An isoleucine in a loop of the target, the DUF5626 domain-containing protein from Lentilactobacillus hilgardii, was the most distinctive residue of the binding site. Side chains from both the strands and the first helix of a 68-residue minibinder gathered around it. All structures described here were computed, and every effect on binding is a prediction drawn from them rather than a measurement.

Target sequence: MMNKSALILTASLILGFGMGTTTTSSQAASWHKGTPAALKGVWRTHRDKIATKTYEYYILKIKGTKIHDISVESHQGSITEDVGPMYVHNVHYRYRGNHTYQIKAKNDIGNTAMQLRIRWINRYKIRTYMNNGNHWVGGNYYR

Starting binder sequence: MKRIYKLTVNDEEIAEIWQTEDNRVFIVTEKKGKKYIFELTEKETIRFFGGPSFKLLREWIKEKVKNA

Predicted structure:
Amino acid sequence: MMNKSALILTASLILGFGMGTTTTSSQAASWHKGTPAALKGVWRTHRDKIATKTYEYYILKIKGTKIHDISVESHQGSITEDVGPMYVHNVHYRYRGNHTYQIKAKNDIGNTAMQLRIRWINRYKIRTYMNNGNHWVGGNYYR
Amino acid sequence: MKRIYKLTVNDEEIAEIWQTEDNRVFIVTEKKGKKYIFELTEKETIRFFGGPSFKLLREWIKEKVKNA
Repeated sequence: MMNKSALILTASLILGFGMGTTTTSSQAASWHKGTPAALKGVWRTHRDKIATKTYEYYILKIKGTKIHDISVESHQGSITEDVGPMYVHNVHYRYRGNHTYQIKAKNDIGNTAMQLRIRWINRYKIRTYMNNGNHWVGGNYYR
Repeated sequence: MKRIYKLTVNDEEIAEIWQTEDNRVFIVTEKKGKKYIFELTEKETIRFFGGPSFKLLREWIKEKVKNA
């Protein structure tokens, strides 16, 4: 059984043969544009009860250079979907070891710079971490 | 200025999120017939958007209206 994380070829590595992988970005901690291959896909949180017979969860889509949440509310079985709180573009990442990626991006809301860490726990679970001062706050996402 | 999102619970709108062209963000809400408008700081915007859920925003709105 092969370790698939060791065989992940980023699109930039494959697309970098030739002139697109210039060494002009020769800094040791260069950011990679896009989202890590191991994290790409569709993930969801567990349901939280937010009112009587009302639950919410979030669907997180990681693809290309975007990370987008969809907010899902269930009220007495009826489903409503809308834009969620994590809605970022221009994603860049770098690997930090221990299956953890540092992510930087821009929020569509407020056009604010954002950084977070995402840890790959296994093929079915990731955990996000946000830095809000001296504390990291995160969420669990499953597929 | 443009509305970018409606926050609802049980199909009842509890707040709207508005954004100006220069990326200032406002929360507009109504309780008991009275309208409230709160501008978010950059730190609050980062705290409430880009996180794992709208729970913090909902709690913040309740506190702001209560203390207004």

That isoleucine, target Ile109, met binder Ile4, Gln19, Val25, Thr45 and Phe49. The binder loop following the first helix lay across target Tyr58, Gly84 and Pro85, and binder Arg58 formed a salt bridge with target Glu56. Each variant was made from the best design so far, termed the parent.

## Gly50 to Ile

Binder Gly50, in the loop after the first helix, shared a backbone hydrogen bond with target Pro85. With Ile in its place, predicted binding fell sharply, and the starting design remained the parent. The variant could not be placed reliably on the target. Glycine takes little room and allows backbone angles that a β-branched residue resists, so the replacement may have crowded or distorted the loop.

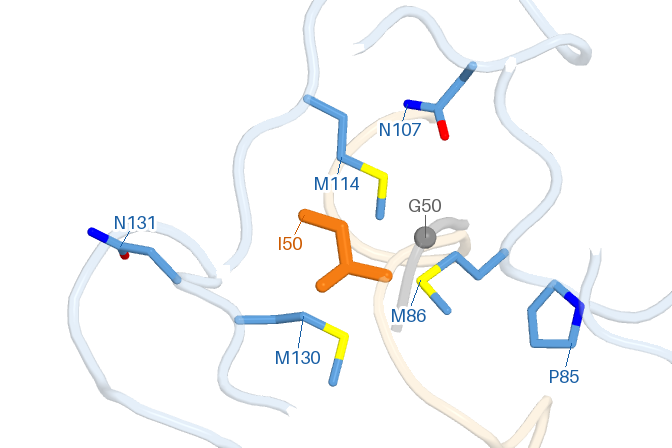
Binder Gly50 to Ile near target Pro85, Asn107, Met114 and Met130, with the old residue in gray, the new side chain in orange and target residues in blue. Here and below, any dashes link polar atoms that lie close in one sampled model; the text follows the consensus of the predictions, so the two can differ.

## Phe48 to Trp

Phe48, in the binder's first helix, only grazed target Pro85. Its replacement by Trp hurt predicted binding and was not kept. No dependable bound arrangement emerged, and so marginal a contact did not explain the loss, although the larger ring may have disturbed the binder's own packing.

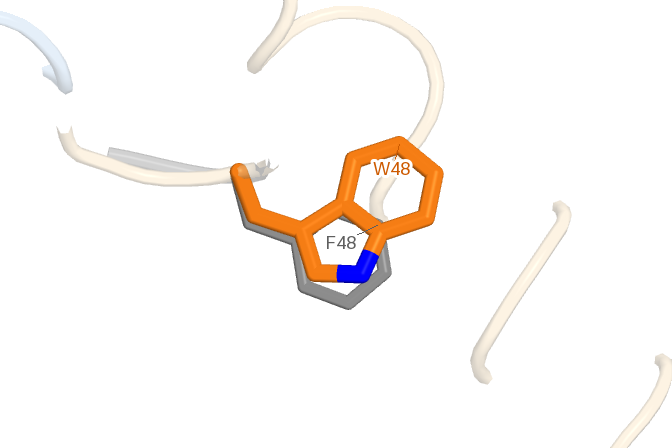
Binder Phe48 to Trp, overlaid on the parent's pose, with no target residue near enough to be drawn.

## Val9 to Asn

Val9, in the binder's first strand, lay at the fringe of target Ala51 and Glu73. Replacing it with Asn was predicted to disfavor complex formation, and Val was retained. The variant's position on the target was uncertain. Valine suits a β-strand much better than asparagine does, so a less stable strand was one possible cause.

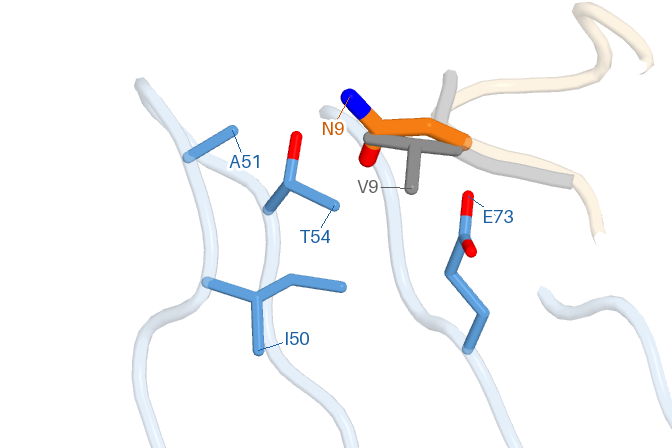
Binder Val9 to Asn, overlaid on the parent's pose, beside target Ile50, Ala51, Thr54 and Glu73.

## Gln19 to Arg and Phe49 to Val

Binder Gln19, in the second strand, and Phe49, in the first helix, both rested against target Ile109. Gln19 also hydrogen-bonded to the backbone of target Gly110, and the Phe49 backbone to target Asn107. The computed comparison placed the Arg19 and Val49 variant far below the parent. It had no well-defined binding mode. Either replacement could have loosened the enclosure of Ile109, Arg by adding length and charge, Val by removing hydrophobic surface.

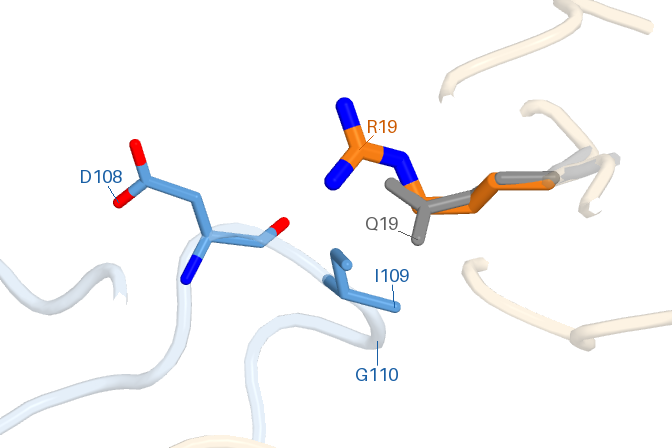
Binder Gln19 to Arg, overlaid on the parent's pose, beside target Asp108, Ile109 and Gly110.

## Gln19 to Ile and Phe54 to Ala

Binder Gln19, beside target Ile109 and Gly110, became Ile, while Phe54 became Ala. Phe54 had covered target Gly84 and Pro85 from the binder loop, its backbone hydrogen-bonded to target Tyr58. The pair made predicted binding much weaker and was discarded. No trustworthy complex was obtained. Ile cannot form the amide's hydrogen bond and Ala cannot cover the ring's footprint, so either loss might have been responsible.

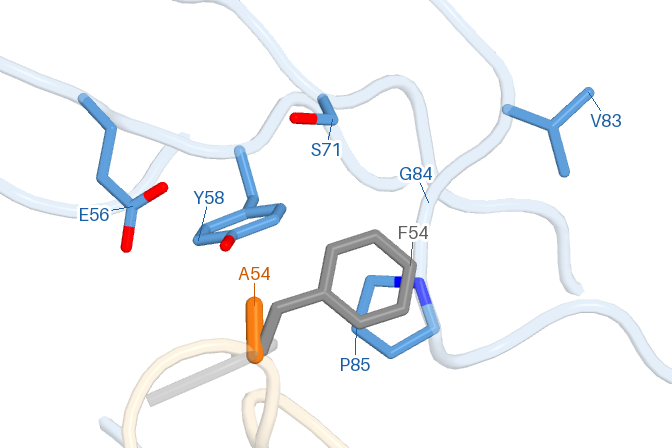
Binder Phe54 to Ala, overlaid on the parent's pose, near target Tyr58, Gly84 and Pro85.

## Glu42 to Gly and Phe49 to Leu

Both replacements lay in the binder's first helix, where Glu42 brushed target Thr112 and Phe49 engaged target Asn107 and Ile109. The modelled outcome was a strongly destabilized complex, and the parent stood. The new contacts could not be assigned with confidence. Glycine may have weakened the helix, or Leu may have filled the aromatic ring's space poorly.

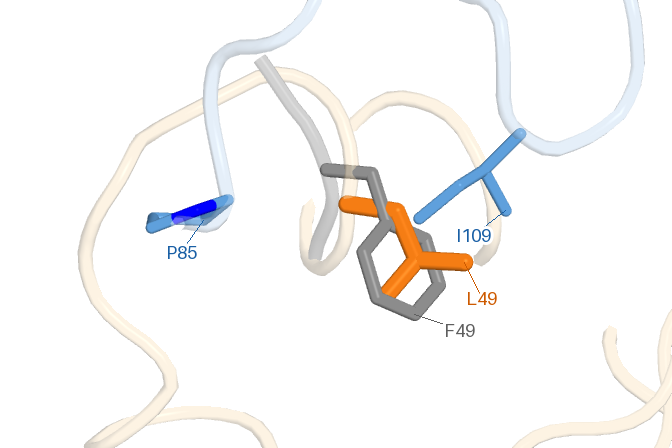
Binder Phe49 to Leu, overlaid on the parent's pose, with target Pro85 and Ile109.

## Gly51 to Ser

Gly51, in the binder loop, made only glancing contact with target Pro85, Met86 and Met130. With Ser in place, predicted binding rose greatly, and this variant became the parent.

Ser51 itself still only skimmed the target, at Pro85, Met130, Asn132 and Val137. Elsewhere, binder Thr8 gained packing against target Ile50 and binder Asp11 gained hydrogen bonds to the side chain and backbone of target Thr52, while binder Thr45 lost its packing on target Ile109. The local contacts did not account for so large a gain. Serine may have restricted the flexible loop and thereby changed how the whole binder was seated.

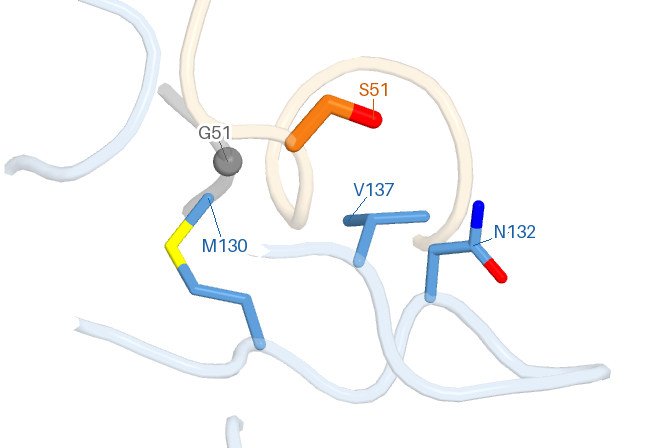
Binder Gly51 to Ser, with target Met130, Asn132 and Val137.

## Gln19 to Tyr and Ser51 to Trp

In the new parent, binder Gln19 lay against target Ile109 and hydrogen-bonded to the backbone of the flanking Asp108 and Gly110, while Ser51 kept its light contacts. Replacing them with Tyr and Trp, respectively, severely hurt predicted binding, and neither change was kept. The complex was too uncertain to interpret. Tyr may have failed to reproduce the amide's hydrogen bonds, or Trp may have been too bulky for the loop.

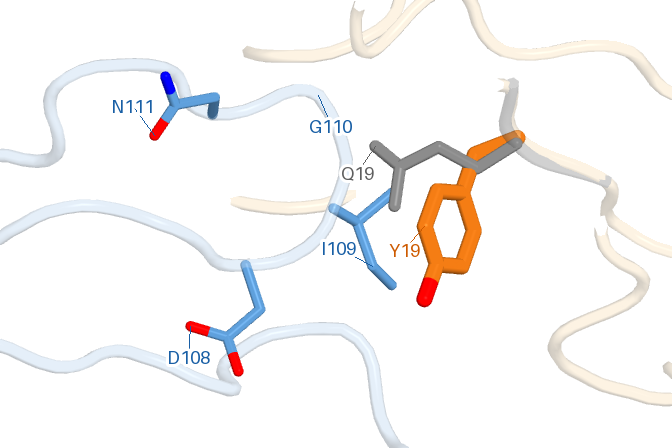
Binder Gln19 to Tyr, overlaid on the parent's pose, beside target Asp108, Ile109, Gly110 and Asn111.

## Tyr5 to Leu and Lys6 to Arg

In the binder's first strand, Tyr5 hydrogen-bonded to target Ser71 and packed against it and Asp82, whereas Lys6 scarcely reached Asp82. Leu5 and Arg6 together were predicted to favor complex formation, and both were carried forward with Ser51.

Leu5 nestled against target Asp82 and Val83, and Arg6 hydrogen-bonded to Asp82 through its backbone, so the gain could not simply be assigned to its charge. Target Glu73 also gained a hydrogen bond from the backbone of binder Thr8 and a salt bridge with binder Arg58. The strand probably fitted the target's strands more closely, although the share of each replacement was unknown.

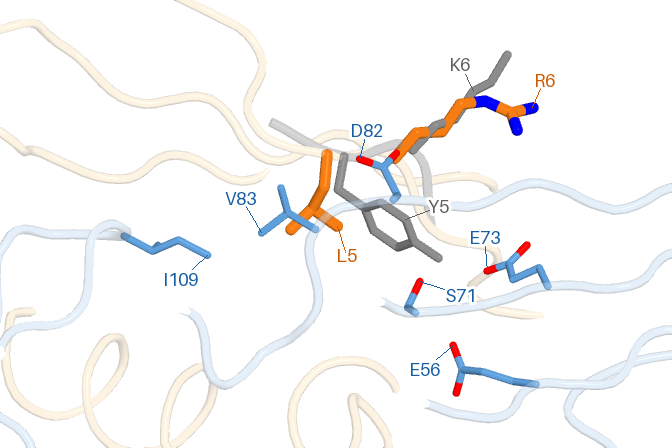
Binder Tyr5 to Leu and Lys6 to Arg, with target Ser71, Glu73, Asp82 and Val83.

## Phe49 to Tyr and Gly50 to Arg

Binder Phe49 now contacted target Pro85 as well as Ile109 and kept its backbone bond to Asn107. Binder Gly50 lightly touched target Pro85, Asn107, Met114 and Met130. The prediction put the Tyr49 and Arg50 variant well beneath the parent, a large loss. No convincing bound structure was found. An added hydroxyl or a long charged side chain could each be costly in these largely nonpolar surroundings, and crowding at position 50 would agree with the earlier Ile result.

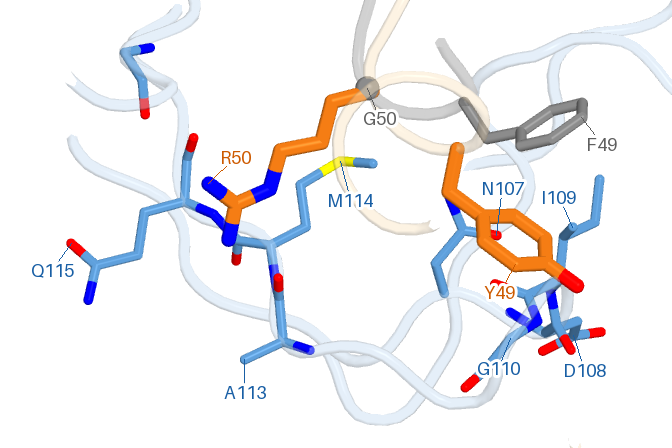
Binder Phe49 to Tyr and Gly50 to Arg, overlaid on the parent's pose, near target Asn107, Ile109 and Met114.

## Phe54 to Lys

Binder Phe54 lay over target Tyr58, Gly84 and Pro85, with its backbone bonded to Tyr58. Replacement by Lys made modelled binding far weaker, so Phe stayed. Lys54 preserved the backbone bond and added a hydrogen bond to target Ser71, but the ring's packing disappeared, as did that of binder Val25 on target Ile109. A new polar contact apparently could not compensate for a broad nonpolar face, a reading also consistent with the Ala54 variant.

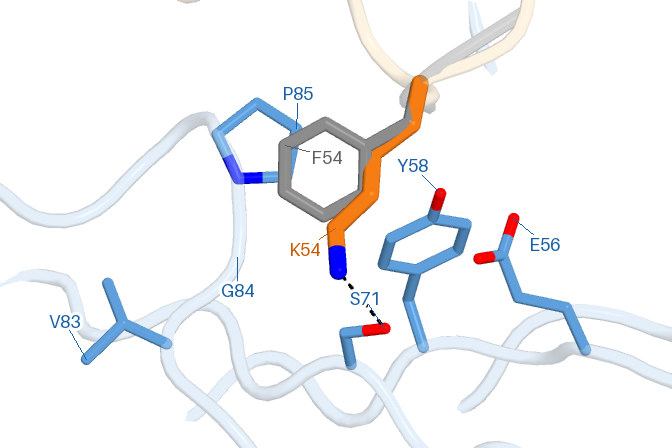
Binder Phe54 to Lys, with target Tyr58, Ser71, Gly84 and Pro85.

## Gly50 to Ser and Ser53 to Asn

These replacements both fell in the binder loop, where Gly50 sat near target Pro85 and Met114 and Ser53 leaned on target Tyr58. The computed outcome was a much less stable complex, and the parent was retained. The variant had no reliable placement. Even a small side chain may have been unwelcome at position 50, but Asn53 could also have contributed.

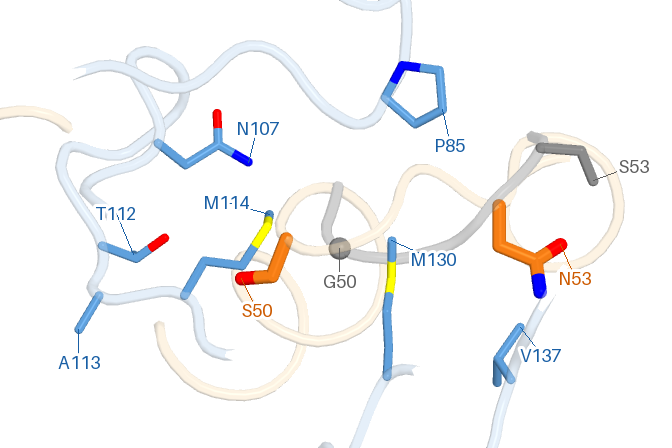
Binder Gly50 to Ser and Ser53 to Asn, overlaid on the parent's pose, near target Pro85, Asn107, Met114 and Met130.

## Thr45 to Ile and Ser53 to Thr

In this parent, binder Thr45 again packed against target Ile109, and binder Ser53 against target Tyr58. With Ile45 and Thr53 in place, predicted binding stayed about level, and the parent was kept. Ile45 contacted target Gly110 instead, Thr53 remained on Tyr58, and binder Ile46 gained contact with target Asn132. The variant seemed to exchange some packing for other packing of similar value.

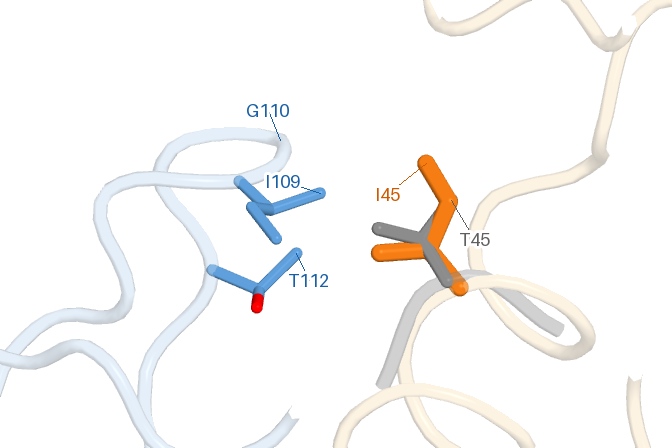
Binder Thr45 to Ile, with target Ile109, Gly110 and Thr112.

## Ser51 to Met and Arg58 to Val

Binder Ser51 just reached target Pro85 and Met130. Arg58, in the binder's second helix, lay against target Ile50 and formed salt bridges with target Glu56 and Glu73. Introducing Met51 and Val58 hurt predicted binding badly, and the variant was dropped. Its contacts could not be established. Val cannot form those salt bridges, which offered a plausible cause, though Met might also have crowded the loop.

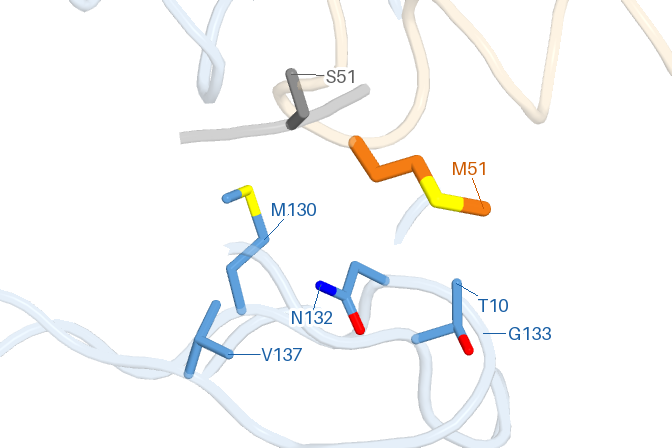
Binder Ser51 to Met, with target Met130, Asn132, Gly133 and Val137.

## Asn23 to Thr and Ser53 to Met

Asn23, in the binder's third strand, rested on target Gly110 and Asn111, and binder Ser53 on target Tyr58. Replacing them with Thr and Met was predicted to disfavor complex formation strongly, leaving the parent in place. Both new residues kept the same partners. However, binder Gln19 no longer packed against target Ile109, and target Glu73 lost its bond to the binder's Thr8 backbone and its salt bridge with Arg58. These scattered losses suggested a shift of the whole binder, which either replacement might have caused.

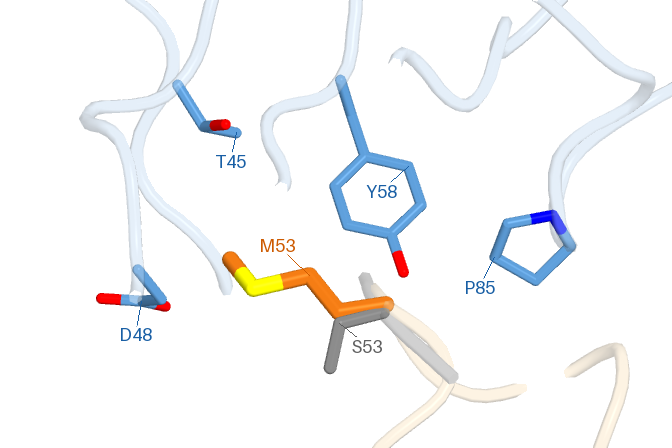
Binder Ser53 to Met, with target Thr45, Asp48, Tyr58 and Pro85.

## Ser53 to Thr

Binder Ser53, in contact with target Tyr58, was replaced by Thr alone. The predicted outcome was essentially unchanged complex stability, and Ser was retained. Thr53 stayed against Tyr58, while binder Ile46 gained packing on target Asn132 and binder Pro52 lost it on target Gly138. An extra methyl group thus appeared tolerable, which implied that Ile45 had also been roughly neutral in the earlier pair.

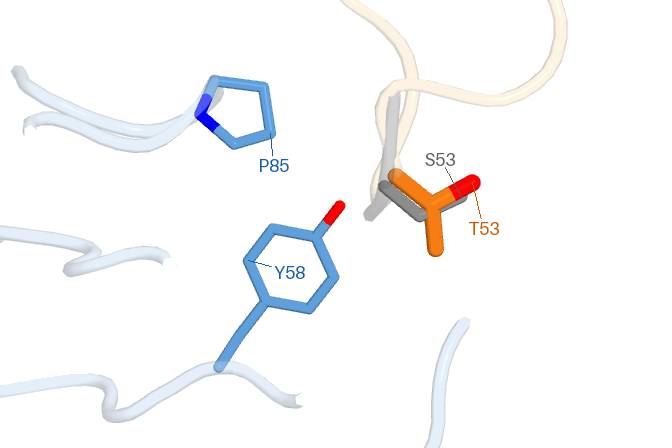
Binder Ser53 to Thr, with target Tyr58 and Pro85.

## The resulting design and the target's preferences

The best design combined Tyr5 to Leu, Lys6 to Arg and Gly51 to Ser. It was predicted to bind far better than the starting design, and its interface was modelled with confidence.

Final binder sequence: MKRILRLTVNDEEIAEIWQTEDNRVFIVTEKKGKKYIFELTEKETIRFFGSPSFKLLREWIKEKVKNA

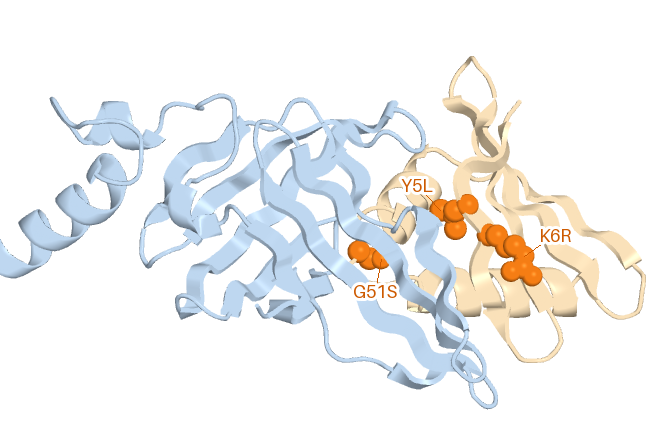
The final complex, with the target in pale blue, the binder in pale orange and the changed side chains of binder Leu5, Arg6 and Ser51 as orange spheres.

The predictions favored a binder that enclosed target Ile109 with Ile4, Val25, Thr45 and Phe49, while the amide of Gln19 bonded to the neighboring target backbone. Every variant altering Gln19 or Phe49 fared far worse, although neither was replaced alone. In the binder loop, the preferred residues were glycine at 50, serine at 51, a small hydroxyl-bearing Ser or Thr at 53, and an aromatic ring at 54 over target Tyr58, Gly84 and Pro85. Along the target's strands, the favored arrangement put binder Leu5 and Arg6 beside Asp82, binder Thr8 against Ile50 and Glu73, and the positive charge of binder Arg58 between Glu56 and Glu73.

The clearest replacements to avoid, each predicted to weaken binding on its own, were Ile at binder position 50 and Lys at 54, followed by Trp at 48 and Asn at 9. On the less direct evidence of paired replacements, the predictions also disfavored bulky side chains at 51 and 53 and removal of the charge at 58.